# Editing a nanobody against a secretion system sorting domain

The surface this nanobody covers at the outset is made of a short helix and neighbouring strands, which present aromatic and aliphatic side chains along with backbone groups free to hydrogen bond. It belongs to the target, a secretion system C-terminal sorting domain-containing protein from Ignavibacteria, and the sequence here may be just one domain of that protein.

Target sequence: MTFPEDPLVDVKDDISSEYDYFLFQNYPNPFNPITTIKYSIKHSGFVSLKVFDILGREIASLVSDVQPEGNHSYIFDGQNLTSGVYFISLTVEGIVISSKMIVAK

Starting nanobody (VHH): QVQLVESGGGLVQAGGSLRLSCAASGSSVRDNEMGWYRQAPGKQRELVAAISSSGSTEYADSVKGRFTISRDNAKNTVYLQMNSLKPGDTAVYYCNLKKRYRGSLYIYWGQGTQVTVSS

Computed backbone of the complex, before any changes:
Amino acid sequence: MTFPEDPLVDVKDDISSEYDYFLFQNYPNPFNPITTIKYSIKHSGFVSLKVFDILGREIASLVSDVQPEGNHSYIFDGQNLTSGVYFISLTVEGIVISSKMIVAK
Amino acid sequence: QVQLVESGGGLVQAGGSLRLSCAASGSSVRDNEMGWYRQAPGKQRELVAAISSSGSTEYADSVKGRFTISRDNAKNTVYLQMNSLKPGDTAVYYCNLKKRYRGSLYIYWGQGTQVTVSS
């Protein structure tokens, strides 16, 4: 399986034509302490990218801004997090996309 | 693109009944978890009822025995039958569809339909 950082994997049309907005599984996962979160948006708009703990408490707000269409990448530093399960939440255009990520110290 | 359209809300007297509908397009109500949520002014959105792809249902304690979630796969529509309505049921009711794709959970929301229960 080719990772998103590979130039040959940047095939936007297949992903964009079926789903307008994507949140990719963070990589690496599990991670310690650094992971990369990637997402794709079809139309420019306000993006909220946040991290929650298993109790639903907001741990971090990573992106809260208008973003242009296309592929986006955020390097997340979990240095201050304890080992465990967390959730990445992408909100855009009224759609909420959530993915599980695992910190393994 | 998944879209959800709620209908069936309105004004009703306490003790009355309403049936809400949530018509889905762009994804199947059969294959995904569907839910009804509500939000009263100044309060957080709360789960009312959910139905899994296997047909298992879940209800908030405040509505058990009065509300029934169901779906019609042929019409790609989810329903909320609300009986014995109380003023405390007054809220905007939202339908959602939860779909898993490539390890992520996608949650699509409708625009909401207002339910007002008068005493």

All structures and binding outcomes below are computed predictions, and none comes from an assay. Numbering is sequential along each chain and follows no antibody scheme. Target residues are always labelled as such, and the rest are the binder's.

The starting interface runs through CDR3. The backbones of L105 and I107 hydrogen bond to those of target S98 and V96, as paired strands do, and S104 bonds to the backbone of target L23. K99 hydrogen bonds to target Y19, while Y101 and Y106 both lie against target Y19 and F22. Y106 also reaches target I97, and Y108 rests on target I95.

Each trial edits the best design so far, called the template, and is compared with it.

## 1. Y106→R

When Y106→R is applied, contact with the target is predicted to weaken. The Y106 ring sits among target Y19, F22 and I97, whereas the arginine variant cannot be placed reliably. A flexible, charged side chain is probably a poor substitute in that cluster as it is arranged here. The template keeps Y106.

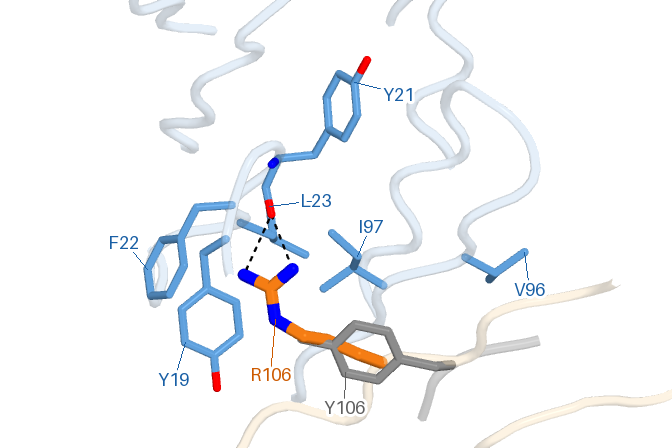
Y106→R beside target Y19, F22 and I97, with the old side chain in gray, the new one in orange and target residues in blue. Dashes in these pictures mark polar contacts in a single prediction; the text follows the consensus of the predictions, so the two can differ.

## 2. Y101→R + L105→G

Model output for Y101→R + L105→G: severely impaired binding to the target. In the template, Y101 leans on target Y19 and F22, and L105 pairs with the backbone of target S98. The variant has no dependable pose. Losing a ring could cost contact and glycine could loosen the strand, but this trial alone cannot separate the two. Neither edit is kept.

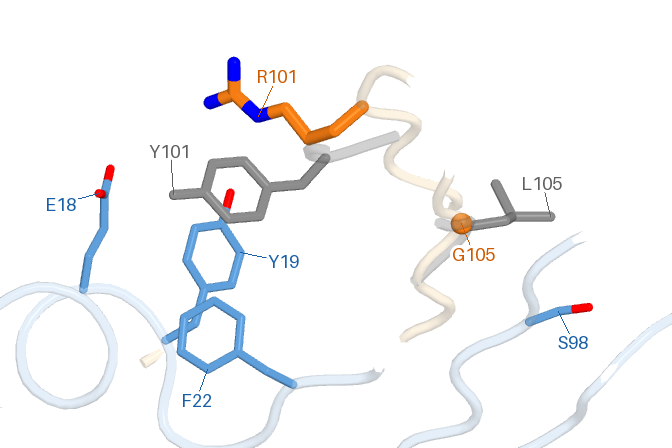
Y101→R + L105→G laid onto the earlier design's pose, with target E18, Y19, F22 and S98.

## 3. Y101→R

Carrying Y101→R alone, the binder forms a predicted interaction that roughly matches the template's. Arginine only grazes target F22, the pose shifts, and K99 loses its hydrogen bond to target Y19. The contacts don't explain why these losses cost so little. The result does point to L105→G as the damaging edit in trial 2, at least alongside R101. The template is unchanged.

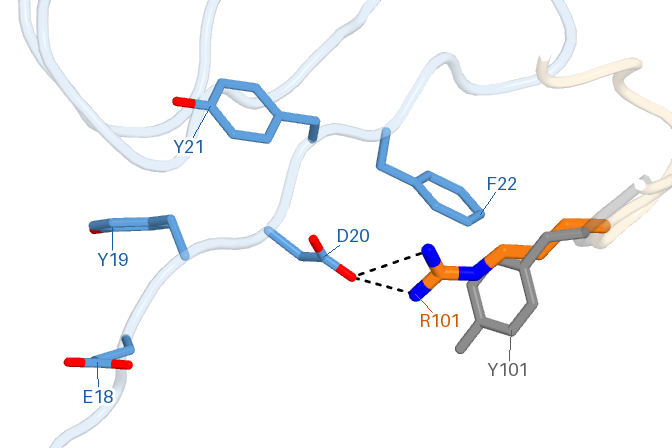
Y101→R beside the target stretch from E18 to F22.

## 4. Y101→S

Against the template, Y101→S is predicted to make the nanobody a poorer binder. The ring that met target Y19 and F22 is gone, and no trustworthy pose emerges. Since arginine is tolerated, serine may simply be too short for this arrangement of the loop. The edit is dropped.

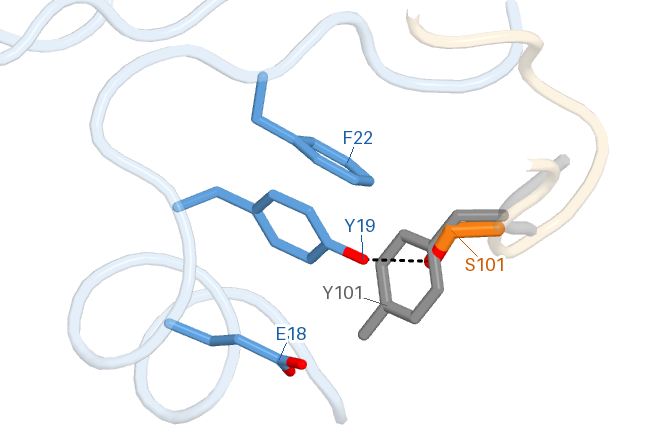
Y101→S with target E18, Y19 and F22.

## 5. L105→E + I107→V

Computed affinity after L105→E + I107→V stands about level with the template's. E105 and V107 make the same backbone hydrogen bonds to target S98 and V96 as their predecessors. These bonds need no particular side chain, which may be why even a charge is tolerated at 105 in this pair. Neither edit is carried forward.

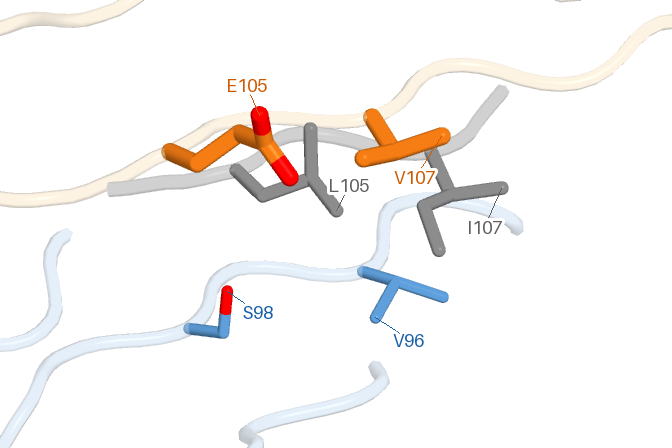
L105→E + I107→V alongside target V96 and S98.

## 6. G26→H

Given G26→H, predicted binding to the target rises. G26, in CDR1, has no steady contact with the target, while histidine brushes target S17 and E18 in the helix. Q1 also comes to rest against target I95. The new contacts are light, so they may be only part of the explanation, but they extend the interface beyond CDR3. H26 joins the template.

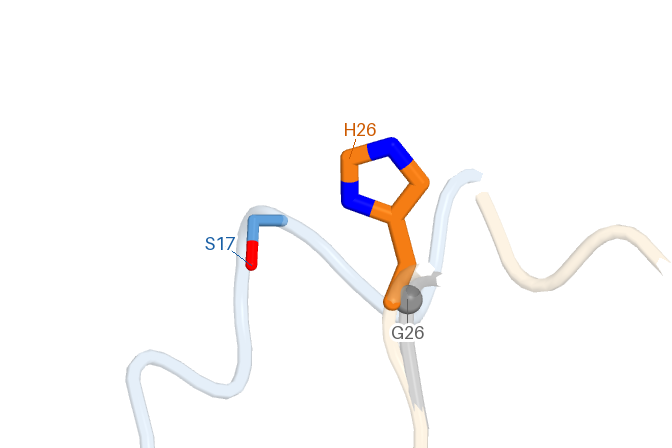
G26→H near target S17, with the old binder laid onto the new pose.

## 7. Y101→N + Y106→F

When Y101→N + Y106→F is applied, contact with the target is expected to weaken sharply. In this template Y101 touches target V9, Y19 and F22, and Y106 touches target Y19 and I97. The variant's placement is too uncertain to read contacts from. Asparagine removes a ring and phenylalanine only a hydroxyl, but neither edit is tested alone. Both are discarded.

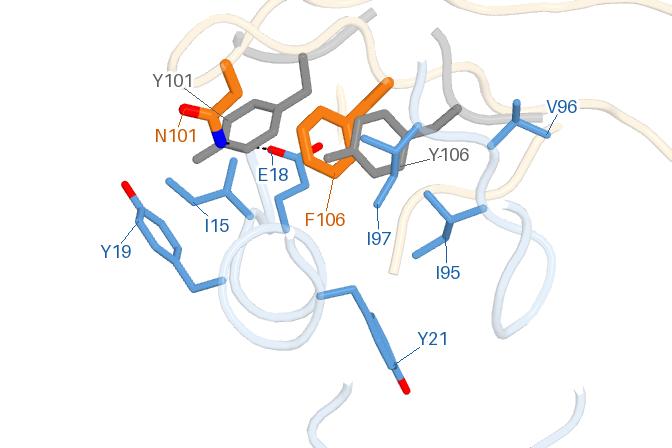
Y101→N + Y106→F with nearby target residues, including E18, Y19, Y21 and I97.

## 8. Y101→S + I107→T

Model output for Y101→S + I107→T: improved binding to the target. Where Y101 lay against target V9, Y19 and F22, S101 sits against target E18 and hydrogen bonds to it. T107 keeps the backbone bond to target V96 but gives up isoleucine's packing there.

The pose shifts too. K99 and Y106 come away from target Y19, Q1 trades its bond to target S17 for one to target D14, and H26 settles against that aspartate with a backbone-to-backbone bond. Serine alone was unfavorable in trial 4, so its value probably depends on T107, H26 or both, in this more polar arrangement. Both edits enter the template.

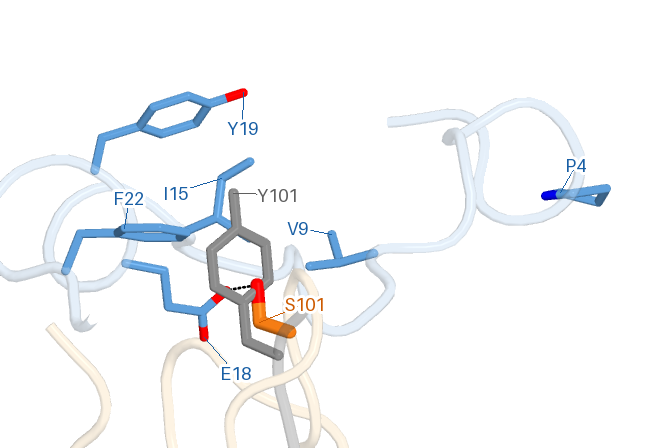
Y101→S with surrounding target residues, including V9, E18, Y19 and F22.

## 9. K99→R

Carrying K99→R, the binder forms a stronger modelled interaction than the template does. K99 has a salt bridge to target E18. Arginine keeps it, adds a bridge to target D13 and hydrogen bonds to the backbone of target D14. Its broad guanidinium group seems well suited to spanning this acidic patch. That apparently outweighs D31 coming near the like-charged target D13, H26 easing off target D14, and Y108 losing a hydrogen bond to target S17. R99 is kept.

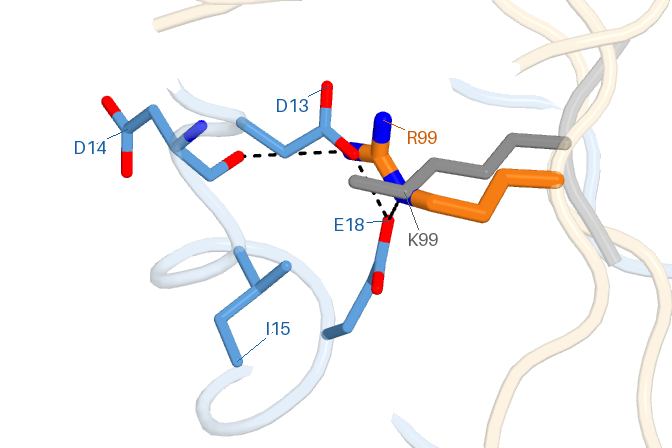
K99→R with target D13, D14, I15 and E18.

## 10. Y106→R

Against the current template, Y106→R is predicted to leave a much poorer binder. Locally little changes: both side chains lie along target E18 and I97 and bond to the backbone of target Y21. Arginine adds a bond to the backbone of target E18, and R30 gains a salt bridge to target D10.

However, Q1 and R99 lose their hydrogen bonds to target D14, and S101 no longer nestles against target E18. This mixed exchange doesn't explain so large a drop. Y106 stays.

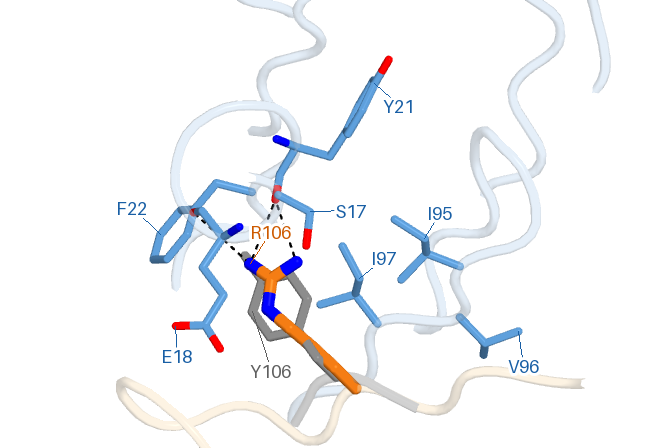
Y106→R among target residues including E18, Y21 and I97.

## 11. S27→F + S104→Q + Y106→R

Predicted affinity after S27→F + S104→Q + Y106→R stands above the template's. F27 replaces serine's hydrogen bond to target D13 with a ring laid against target D13 and E18. Q104 retains the bond to the backbone of target L23, and its longer side chain reaches target I97 and S99. H26 closes on target D14 again, and framework W109 extends the backbone pairing to target G94.

R106 makes the same contacts as in trial 10, with the same losses elsewhere. Since that trial used the same template, the turnaround belongs to F27 and Q104, though their shares are unknown. Added contact surface is a plausible reason. All three edits are carried forward.

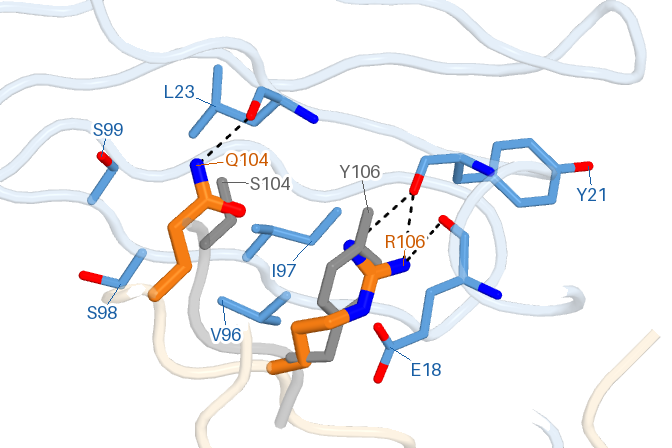
S104→Q + Y106→R with target residues including E18, Y21, L23, I97 and S99.

## 12. H26→W + R106→Y

Given H26→W + R106→Y, modelled binding drops steeply. In the template, H26 fits against target D14 and S17, and R106 bonds to the backbone of target E18 and Y21. The variant finds no convincing pose. Tyrosine served at 106 in earlier templates, which casts suspicion on the bulky tryptophan, but the edits are not separated here. Neither is kept.

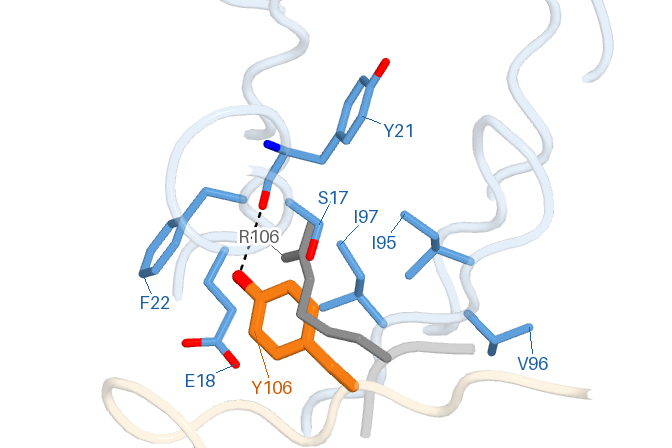
R106→Y near target E18, Y21, F22 and I97.

## 13. N32→W

When N32→W is applied, the prediction is that contact with the target weakens greatly. N32 in CDR1 hydrogen bonds to target D13. Tryptophan loses that bond and only skims target V11, with the binder in a different pose. A small polar side chain probably fits beside this acidic loop where a large ring cannot. N32 remains.

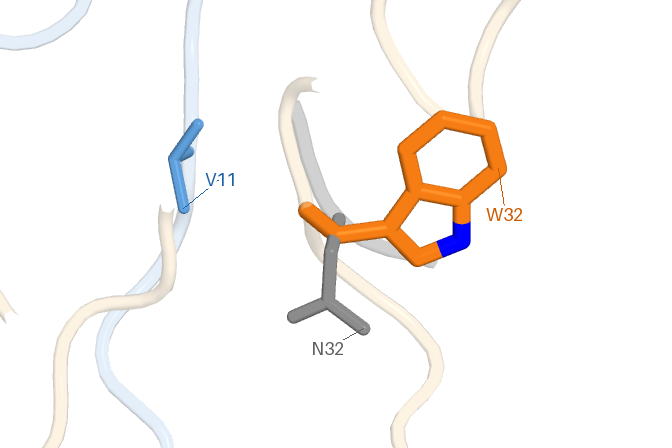
N32→W near target V11, with the old binder laid onto the new pose.

## 14. L105→Y

Model output for L105→Y: heavily impaired binding to the target. Tyrosine keeps the backbone bond to target S98 and adds contact with target L8. The pose shifts, bringing F27 to target I15, and E33 and A50 to target F3. Meanwhile H26 loses its backbone bond and packing with target D14, and S28 its bond to target D13. The new contacts seem a poor trade for that CDR1 anchoring. The template keeps L105.

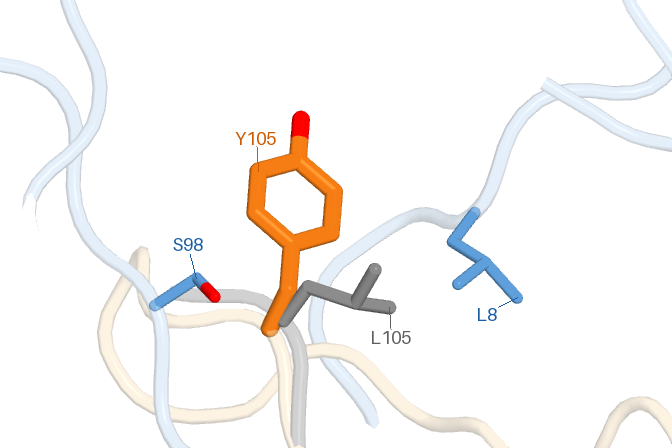
L105→Y with target L8 and S98, the old binder laid onto the new pose.

## 15. S101→N + R102→L + L105→R

Carrying S101→N + R102→L + L105→R, the binder is expected to interact far more weakly than the template. Before editing, S101 hydrogen bonds to target E18, R102 forms a salt bridge with it while resting on target F22, and L105 pairs with target S98. Afterwards, the binder's position is unresolved. Leucine cannot make the salt bridge, a likely cost, but any of the three edits could contribute. None is retained.

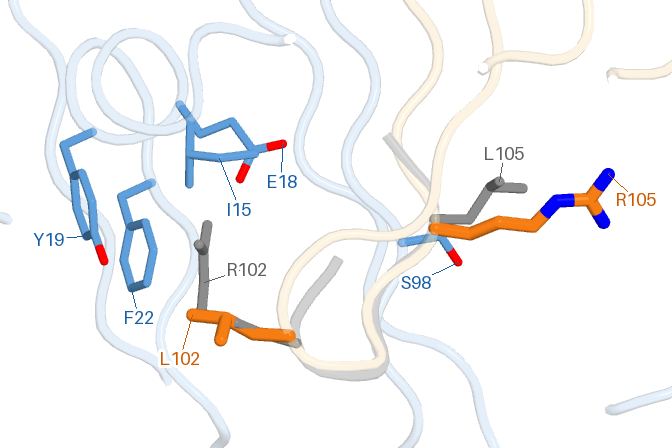
R102→L + L105→R laid onto the earlier design's pose, near target E18, F22 and S98.

## 16. R106→K

Against the template, R106→K is predicted to give a far poorer binder. Lysine still bonds to the backbone of target E18 and Y21 and touches target I97, but its packing moves from target E18 to target I95. H26 swaps packing for a hydrogen bond at target D14, while F27 and Q104 gain contact with target S17 and L23, respectively. Arginine's flat end may fit better, though the contacts don't account for the size of the loss. R106 stays.

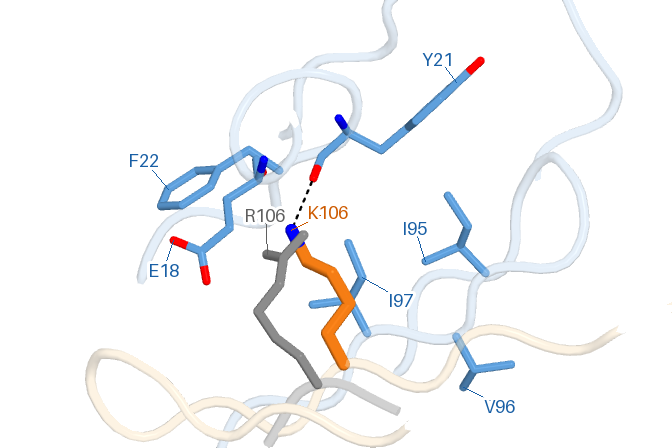
R106→K with target residues including E18, Y21, I95 and I97.

## 17. Y108→R

Computed affinity after Y108→R stands far below the template's. Both side chains touch target I95, but neighbouring W109 loses its backbone bond to target G94, and H26 its packing against target D14. New contacts from F27 to target D14 and Q104 to target L23 apparently don't compensate. The ring may cover the isoleucine better and steady this end of the strand. Y108 is retained.

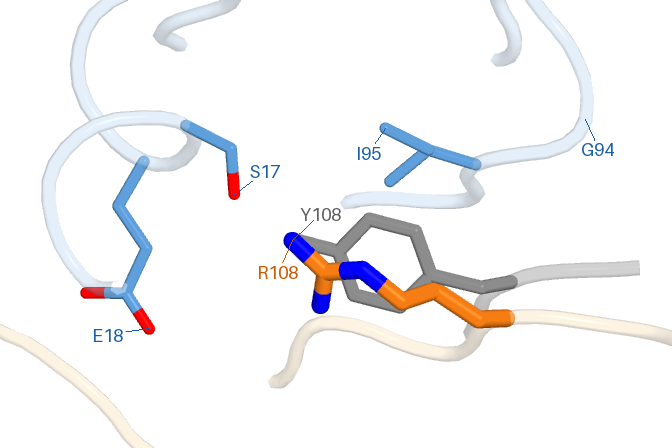
Y108→R with target S17, E18, G94 and I95.

## The resulting design

The best design overall comes from trial 11, and it is predicted to bind far better than the starting nanobody.

Final sequence: QVQLVESGGGLVQAGGSLRLSCAASHFSVRDNEMGWYRQAPGKQRELVAAISSSGSTEYADSVKGRFTISRDNAKNTVYLQMNSLKPGDTAVYYCNLKRRSRGQLRTYWGQGTQVTVSS

It carries G26→H + S27→F + K99→R + Y101→S + S104→Q + Y106→R + I107→T. Its interface is modelled with confidence and also includes framework A74 and N76, which touch target L8 and V11.

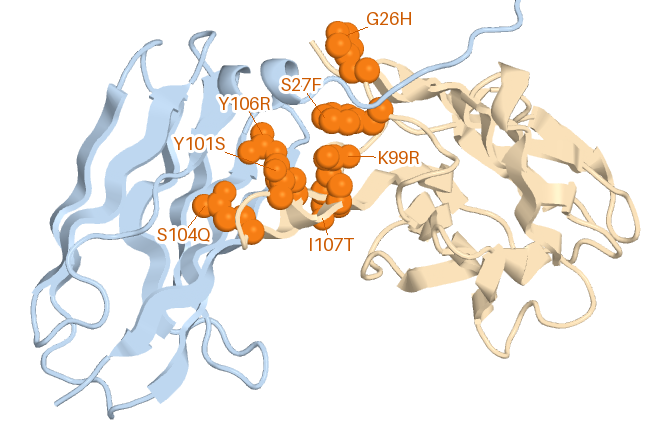
The whole final complex, with the target in pale blue, the binder in pale orange and side chains that differ from the start as orange spheres.

## What this target wants from a binder

The predictions favor a binder strand that pairs with the target's backbone, with positions 105, 107 and 109 opposite target S98, V96 and G94. Around it, they favor tyrosine at 108 over target I95 and a hydrogen-bonding side chain at 104 for the backbone of target L23. Position 106, against target I97, suits tyrosine in the earlier templates, and arginine is favored only in the company of F27 and Q104.

They also favor engaging the acidic target residues D13, D14 and E18. The best design uses arginines at 99 and 102 for salt bridges, small polar side chains at 32 and 101 for hydrogen bonds, and the rings of H26 and F27 for surface contact.

The predictions argue against tryptophan at 32, lysine at 106, arginine at 108, and tyrosine or probably glycine at 105. New contacts gained at the expense of CDR1's backbone bonds also look unfavorable. Preferences at 101 and 106 depend on the surrounding residues, so edits there are best judged again whenever the template changes.